Q: The target is a NUDIX domain-containing protein from Propionibacteriales, and the binder is a nanobody. Every structure here, and every gain, loss or neutral result, is a computational estimate, not a measurement.
Target sequence: MTNPKERAVAITIDDGQLLVILRRKDGRSYAVLPGGGIEPGESPREAVVRELREETHLEGHIERELWTIRHQDRRAHYFLVSVERSRLVLGDPEASSQSSSNVYQPTWVDTARVDDINLQPEELRSRLRELL
Starting nanobody, the first reference: QVQLQESGGGLVQAGGSLRLSCAASGSIFKVYFTDWDRQAPGKQRELVATIFSGGRTDYADSVKGRFTISRDNAKNTVYLQMNSLKPEDTAVYYCNAVLTLRGTRATLYWGQGTQVTVSS

The predicted pose of the binder on its target:
């Protein structure tokens, strides 16, 4: 059974950088972490690895579960994820979300600059700062 | 590795023009997009213009028809031509770019900003 109210989200840090998805949508500029809905028959751990692969083409390894953040009637399960040192494939971000008005760009951002990218949701920011 | 250096800011009278430059240094392999943002004192940083790798451009409504973003790939430089300037355009202007160097992953880089002041 698909559970649209359950999400799995990856916090991926390597060499002092955080992996994010930069969005340019309808005149807005913001960032989100890789992640998405948990599919039927899928555990949160399986979902986070699948979503990371789909969105960034990176293979992730879960280091540990961090938190669950509840917002309204939705829950997001956050995992600390490590990745193999590999290059992003040049065409991959375009295949996952590129429309004429909507940009979806996997990007590494210096952890010292995470307050400068409009990371969403806002509730995540304080927990992430404690981790960093 | 990579430095983004803005230049071209300054003091200008309302109705005037300025051209900002954002020069990227380093062995750049690919630029995915470059933004110009601005931030006025006490206000949130706002997106002004974007140029994508394929050449498409987007603008904030507040600057459409007055500002033009462009790119010179030979110089690794992105420009913001700002015409018909208004006092409300006064801000620090930042360039930001998502790019790769040879053998590196796509990374967001920031410039340090250049001040634009439009007097009435």
């Amino acid at each position: 059974m698909t559970n649209p109210k359950e999400r799995a989200v990856a916090i991926t840090i390597d060499d002092g950088q955080l992996l994010v998805i930069l969005r340019r949508k309808d005149g807005r500029s913001y960032a989100v972490l890789p992640g998405g809905g948990i599919e039927p028959g899928e555990s949160p751990r399986e979902a986070v690895v699948r979503e990371l692969r789909e969105e960034t083409h990176l293979e992730g390894h879960i280091e540990r579960e961090l938190w669950t953040i509840r917002h309204q009637d939705r829950r997001a399960h956050y995992f600390l994820v490590s990745v193999e040192r590999s290059r992003l494939v040049l065409g991959d971000p375009e295949a996952s979300s590129q429309s004429s008005s909507n940009v979806y760009q996997p990007t590494w951002v210096d952890t010292a600059r995470v307050d400068d990218i409009n990371l969403q949701p806002e509730e995540l920011r304080s927990r992430l700062r404690e981790l960093l | 590795q990579v430095q983004l250096q803005e230049s071209g800011g300054g003091l200008v009278q309302a109705g005037g023009s300025l051209r900002l430059s954002c020069a990227a240094s380093g062995s750049i392999f690919k630029v995915y997009f470059t933004d110009w943002d601005r931030q006025a004192p006490g206000k949130q940083r706002e997106l002004v213009a974007t140029i994508f790798s394929g050449g498409r451009t987007d603008y904030a409504d507040s600057v459409k028809g007055r500002f033009t973003i462009s790119r010179d790939n030979a110089k690794n430089t992105v420009y913001l031509q700002m015409n018909s300037l208004k006092p409300e355009d006064t801000a620090v202007y930042y360039c930001n770019a998502v790019l790769t160097l040879r053998g590196t992953r796509a990374t967001l880089y920031w410039g340090q900003g250049t001040q634009v002041t439009v007097s009435s």

Q: Trial 1 makes two replacements, F33G in CDR1 and V98A in CDR3. In the reference, F33 lies against the target's R24 and Q105, and V98 against its Q105 and T107. What happens?

A: The pair is predicted to weaken binding, so the reference stands. The variant has no reliable modelled placement, so its new contacts can't be read. Both replacements shrink a nonpolar side chain, which probably leaves less surface to cover Q105, but the two effects can't be separated.

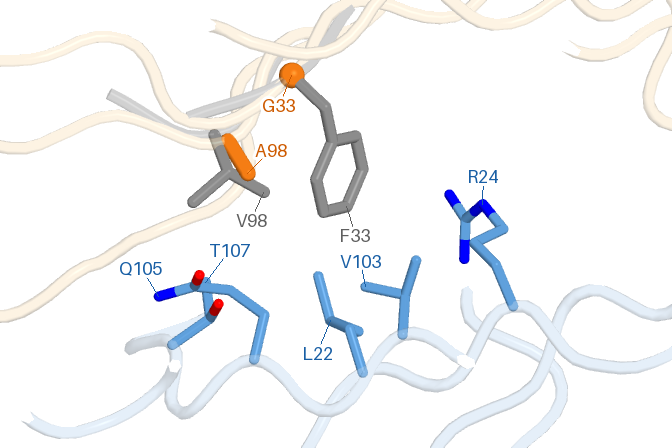
F33G and V98A (new side chains orange, old ones gray), laid onto the earlier design's pose, near the target's R24, Q105 and T107 (blue). In every panel, a dashed line is a polar contact in that particular model; the text counts only contacts that most of the models share.

Q: Trial 2 pairs F52Y with R56L, both in CDR2. F52 rests on the target's V103, while R56 hydrogen-bonds to the backbone of S100 and lies against that residue. Does the swap help?

A: It is disfavored by the calculation, and the reference is kept. The model gives no dependable view of the new contacts. One possible reason is a mismatch of polarity: tyrosine brings a hydroxyl to a ring that sits on nonpolar V103, and leucine puts a greasy chain beside polar S100.

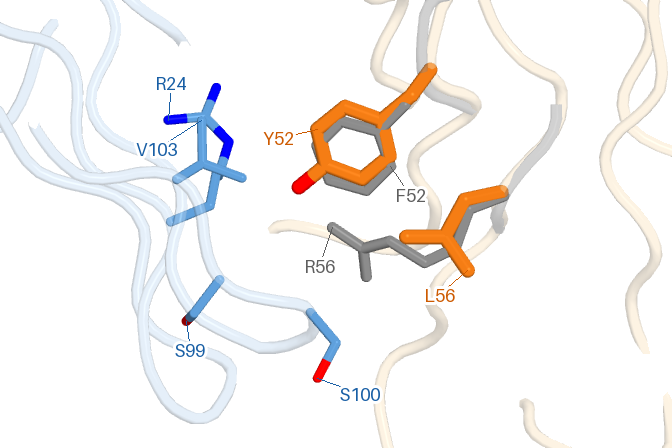
F52Y and R56L, laid onto the earlier design's pose, near the target's S99, S100 and V103.

Q: Trial 3 combines D35W in CDR1 with L108T in CDR3. D35 forms a salt bridge with the target's R24. L108 covers L22 and V109, and shares a backbone-to-backbone hydrogen bond with the target's W108. What is the outcome?

A: Predicted affinity falls, and the reference doesn't change. Where the new side chains settle is unclear. Tryptophan has no charge to offer R24, and threonine is more polar than the leucine it replaces, so either could contribute to the loss.

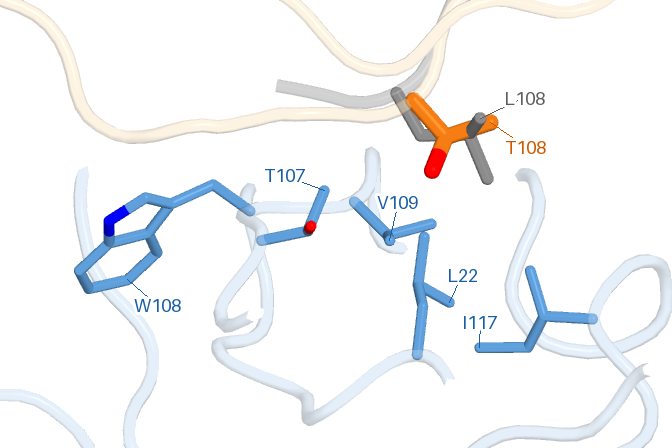
L108T, laid onto the earlier design's pose, near the target's L22, W108 and V109.

Q: Trial 4 keeps both sites nonpolar: F52V in CDR2 and L108V in CDR3. F52 still sits on V103, and L108 still covers L22 and V109 beside its backbone bond to W108. Is valine enough?

A: The double replacement is predicted to destabilize the complex, so it is not carried forward. No trustworthy arrangement emerges for it. Valine is smaller than either phenylalanine or leucine, and the likely cost is lost nonpolar contact, though the trial doesn't show at which site.

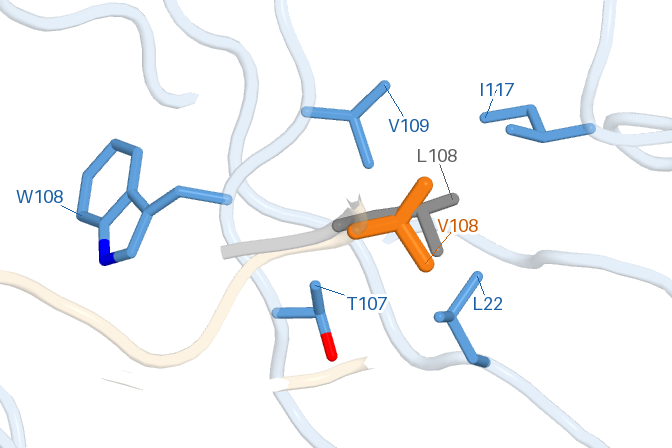
L108V, laid onto the earlier design's pose, near the target's L22, W108 and V109.

Q: Trial 5 makes two conservative replacements in CDR3, R105K and T107S. R105 has a salt bridge with the target's D14, hydrogen bonds to D14's backbone and to Q17, and contact with W108. The binder's T107 only grazes the target's Q17, T107 and W108. Does keeping the positive charge suffice?

A: Apparently not: the pair is predicted to diminish binding, and the reference remains. The modelled contacts are too uncertain to interpret. Lysine keeps the charge but can form fewer hydrogen bonds than arginine, a plausible source of the loss, although T107S may also matter.

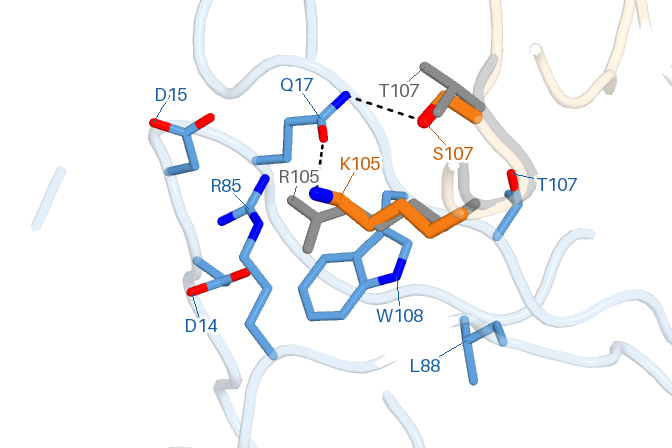
R105K and T107S near the target's D14, Q17, T107 and W108.

Q: Trial 6 joins T50P in CDR2 to A106I in CDR3. T50 makes only slight contact with the target's R24, and A106 shares a backbone-to-backbone hydrogen bond with W108. How does this pair fare?

A: The calculation disfavors it, and the reference is retained. Again, the variant's position on the target is unresolved. Proline removes threonine's hydroxyl next to charged R24, which may hurt, but the trial can't tell that apart from an effect of isoleucine.

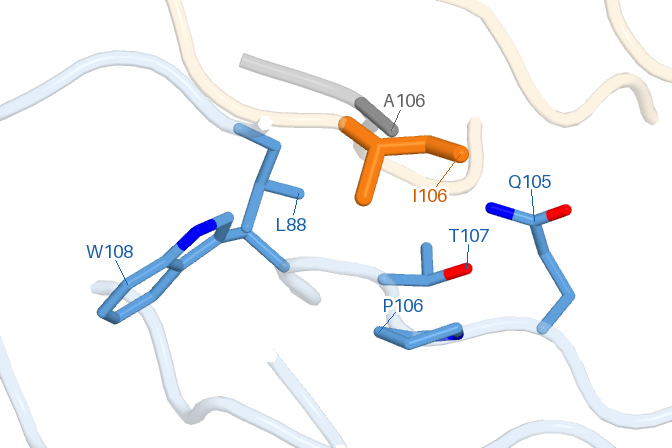
A106I, laid onto the earlier design's pose, near the target's T107 and W108.

Q: Trial 7 replaces F29 in CDR1 with tryptophan and V98 in CDR3 with threonine. F29 has no lasting contact with the target, whereas V98 lies against Q105 and T107. What do the predictions say?

A: Binding is predicted to weaken, so neither replacement is adopted. The new contacts can't be assigned with confidence. V98T exchanges a nonpolar side chain for a more polar one at a contact site, which may be the cost; the contacts offer no explanation for any effect of F29W.

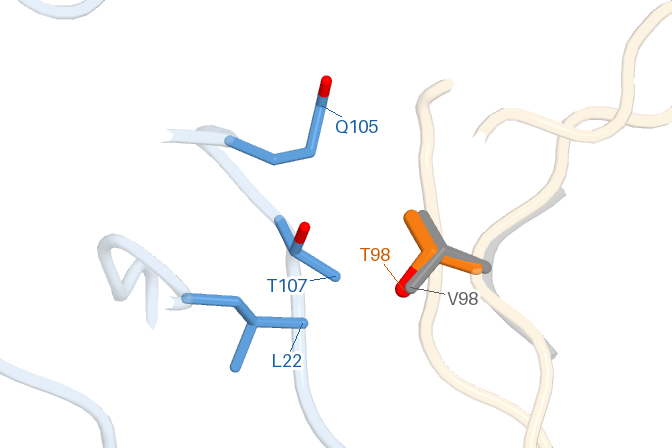
V98T near the target's L22, Q105 and T107.

Q: Trial 8 puts two prolines into CDR3, R102P and A106P. R102 has no steady contact with the target, and A106 has its backbone bond to W108. Can the loop accept both?

A: The pair is predicted to boost binding by a large margin, and the design with P102 and P106 becomes the reference. P102 still makes no steady contact, and P106 keeps the backbone bond to W108. The listed contacts therefore don't explain the gain. Proline is rigid, so a loop better held in its binding shape is one possibility.

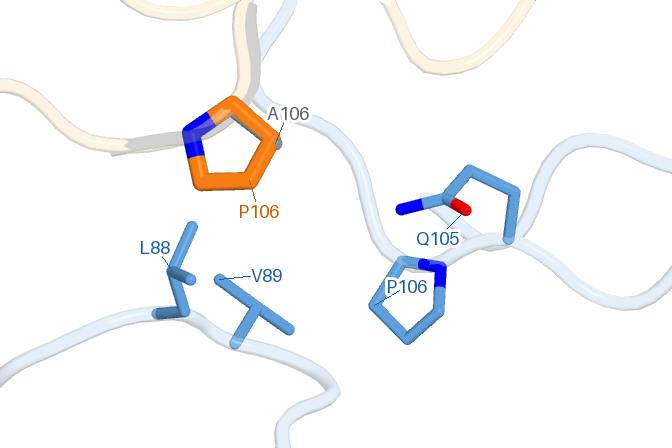
A106P near the target's V89, Q105 and P106.

Q: Trial 9 builds on that reference with G54N and R56S in CDR2. G54 touches nothing steadily, while R56 still bonds to the backbone of S100 and lies against it. Is giving up the arginine costly?

A: No, the new pair is predicted to strengthen binding, a plain gain, and both replacements join the reference. Neither N54 nor S56 has a steady target contact. Nearby, F52 now reaches S100, while L47 in the framework loses contact with G27. The shorter serine may leave room for F52, but G54N could also contribute.

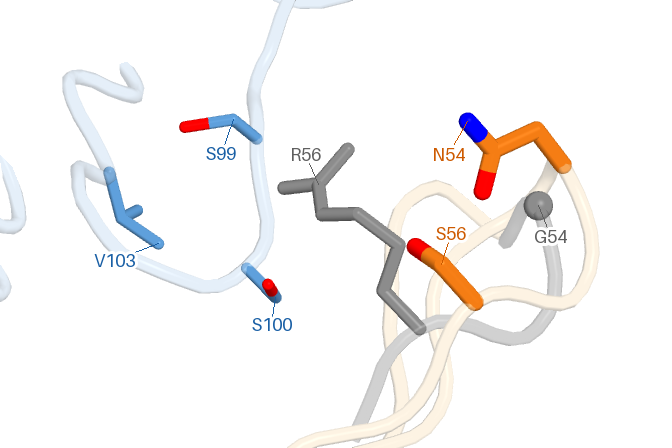
R56S and G54N near the target's S99, S100 and V103.

Q: Trial 10 turns to CDR1 with Y32W and D35I. Y32 lies against Q105, and D35 holds the salt bridge with R24. Could a larger aromatic ring make up for a lost charge?

A: Not here: predicted affinity falls sharply, and the reference keeps Y32 and D35. W32 still covers Q105 and adds contact with D92, but I35 has no steady contact. The lost salt bridge is the likeliest reason, since isoleucine can't pair with R24's charge.

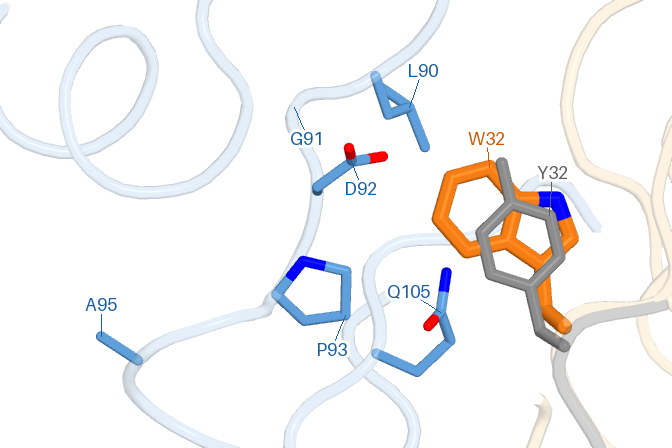
Y32W near the target's D92 and Q105.

Q: Trial 11 tries D35N in CDR1, close in size to the original, with L108F in CDR3. D35 pairs with R24; L108 lies against V109 and keeps its backbone bond to W108. Are these gentler replacements tolerated?

A: They are predicted to destabilize the complex severely, and the reference is unchanged. The variant's contacts can't be modelled with any certainty. Asparagine is polar but uncharged, so it can't replace the salt bridge. Phenylalanine is bulkier than leucine and may fit poorly, but its share is unknown.

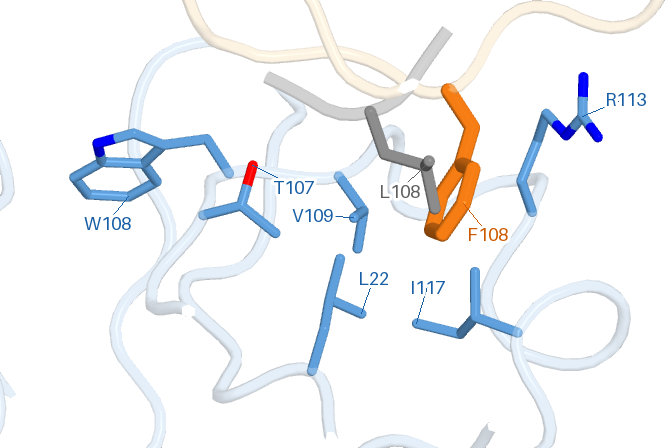
L108F near the target's L22, W108 and V109.

Q: Trial 12 combines S53G in CDR2 with P106A, which restores the starting residue in CDR3. S53 has no steady contact, and P106 has the backbone bond to W108. Does the alanine undo anything?

A: The change is predicted to be neutral, so the reference stays. A106 keeps the bond to W108 and adds one from its own backbone to the target's T107, while W110 loses contact with V109. These shifts may offset each other. The result also hints that R102P matters more than A106P in trial 8, though S53G clouds the comparison.

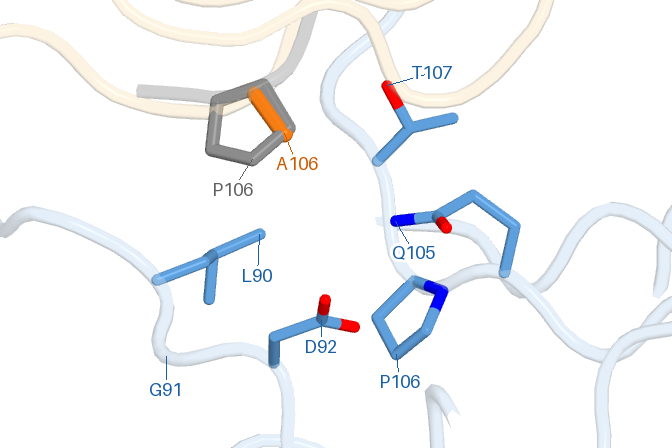
P106A near the target's Q105, P106 and T107.

Q: Trial 13 makes two CDR3 replacements, T104S and P106I. T104 just brushes the target's V89, and P106 has its backbone bond to W108. Does isoleucine add anything?

A: Predicted affinity is essentially level, and the reference is kept. S104 still brushes V89. I106 retains the backbone bond and gains contact with the target's T107, with no visible benefit. Position 106 seems to depend more on its backbone than on its side chain, which makes T50P the likelier problem in trial 6.

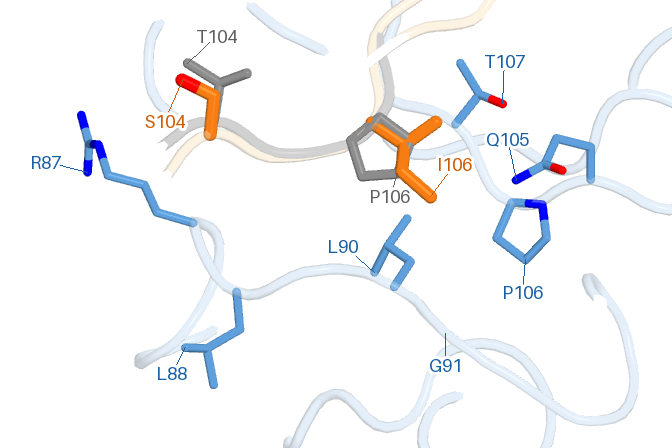
P106I and T104S near the target's P106 and T107.

Q: Trial 14 trims two contact residues: F33A in CDR1 and D58S in CDR2. F33 lies against Q105, and D58 against S100. Can the interface spare them?

A: Together they are predicted to weaken binding greatly, and the reference holds. A33 has only a glancing contact with R24, and S58 has no steady one. Losing the broad aromatic ring probably hurts, but D58S may share the blame.

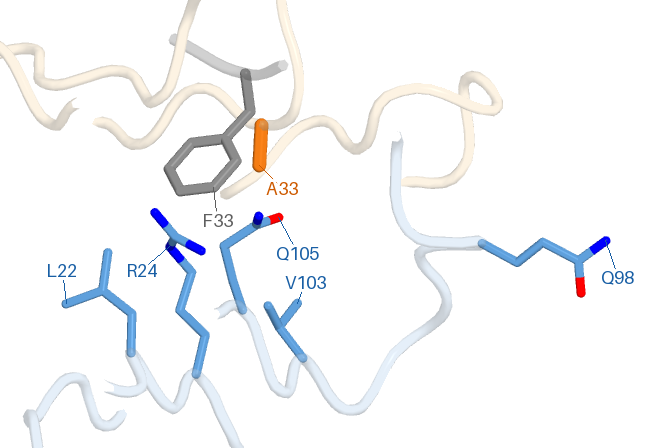
F33A near the target's R24 and Q105.

Q: Trial 15 places G103A and T104L side by side in CDR3. Both original residues only brush V89. Does more nonpolar bulk help there?

A: The calculation is indifferent, so the reference is final. Neither A103 nor L104 has a steady target contact. The original touches were slight, so there was probably little to lose.

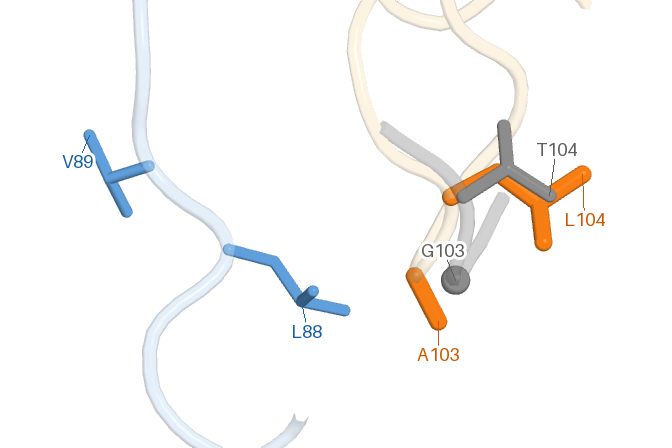
T104L and G103A near the target's L88 and V89.

Q: Which design is best overall?

A: The reference set in trial 9, which carries G54N, R56S, R102P and A106P. It is predicted to bind far better than the start.
Final sequence: QVQLQESGGGLVQAGGSLRLSCAASGSIFKVYFTDWDRQAPGKQRELVATIFSNGSTDYADSVKGRFTISRDNAKNTVYLQMNSLKPEDTAVYYCNAVLTLPGTRPTLYWGQGTQVTVSS

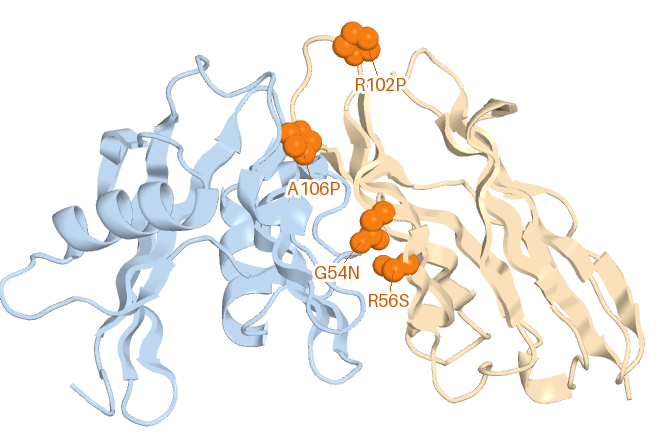
The whole final complex, with the target in pale blue, the binder in pale orange and the side chains that differ from the start as orange spheres.

Q: What does this target want from a binder?

A: The predictions favor a negative charge at position 35, facing the target's R24: tryptophan, isoleucine and asparagine all come with losses, though always beside a second replacement. They favor arginine at 105, which reaches D14 and Q17; lysine, tested with T107S, does worse.

Around Q105, they favor an aromatic side chain at 33 and a nonpolar one of valine's size at 98. Leucine suits 108, where threonine, valine and phenylalanine all appear in losing pairs. Phenylalanine suits 52, beside V103 and S100. D58 may also help near S100, but it is tested only alongside F33A.

Some positions are more forgiving. Position 106 accepts proline, alanine or isoleucine while its backbone bond to W108 persists, and 103 and 104 tolerate small changes. At 56, serine appears in a winning pair and leucine in a losing one, so the arginine's bond there is not essential. Proline at 102 comes with a large gain that contacts don't explain.

What to avoid, then, is removing the charge at 35, trimming the nonpolar contacts, or assuming that an added contact means tighter predicted binding.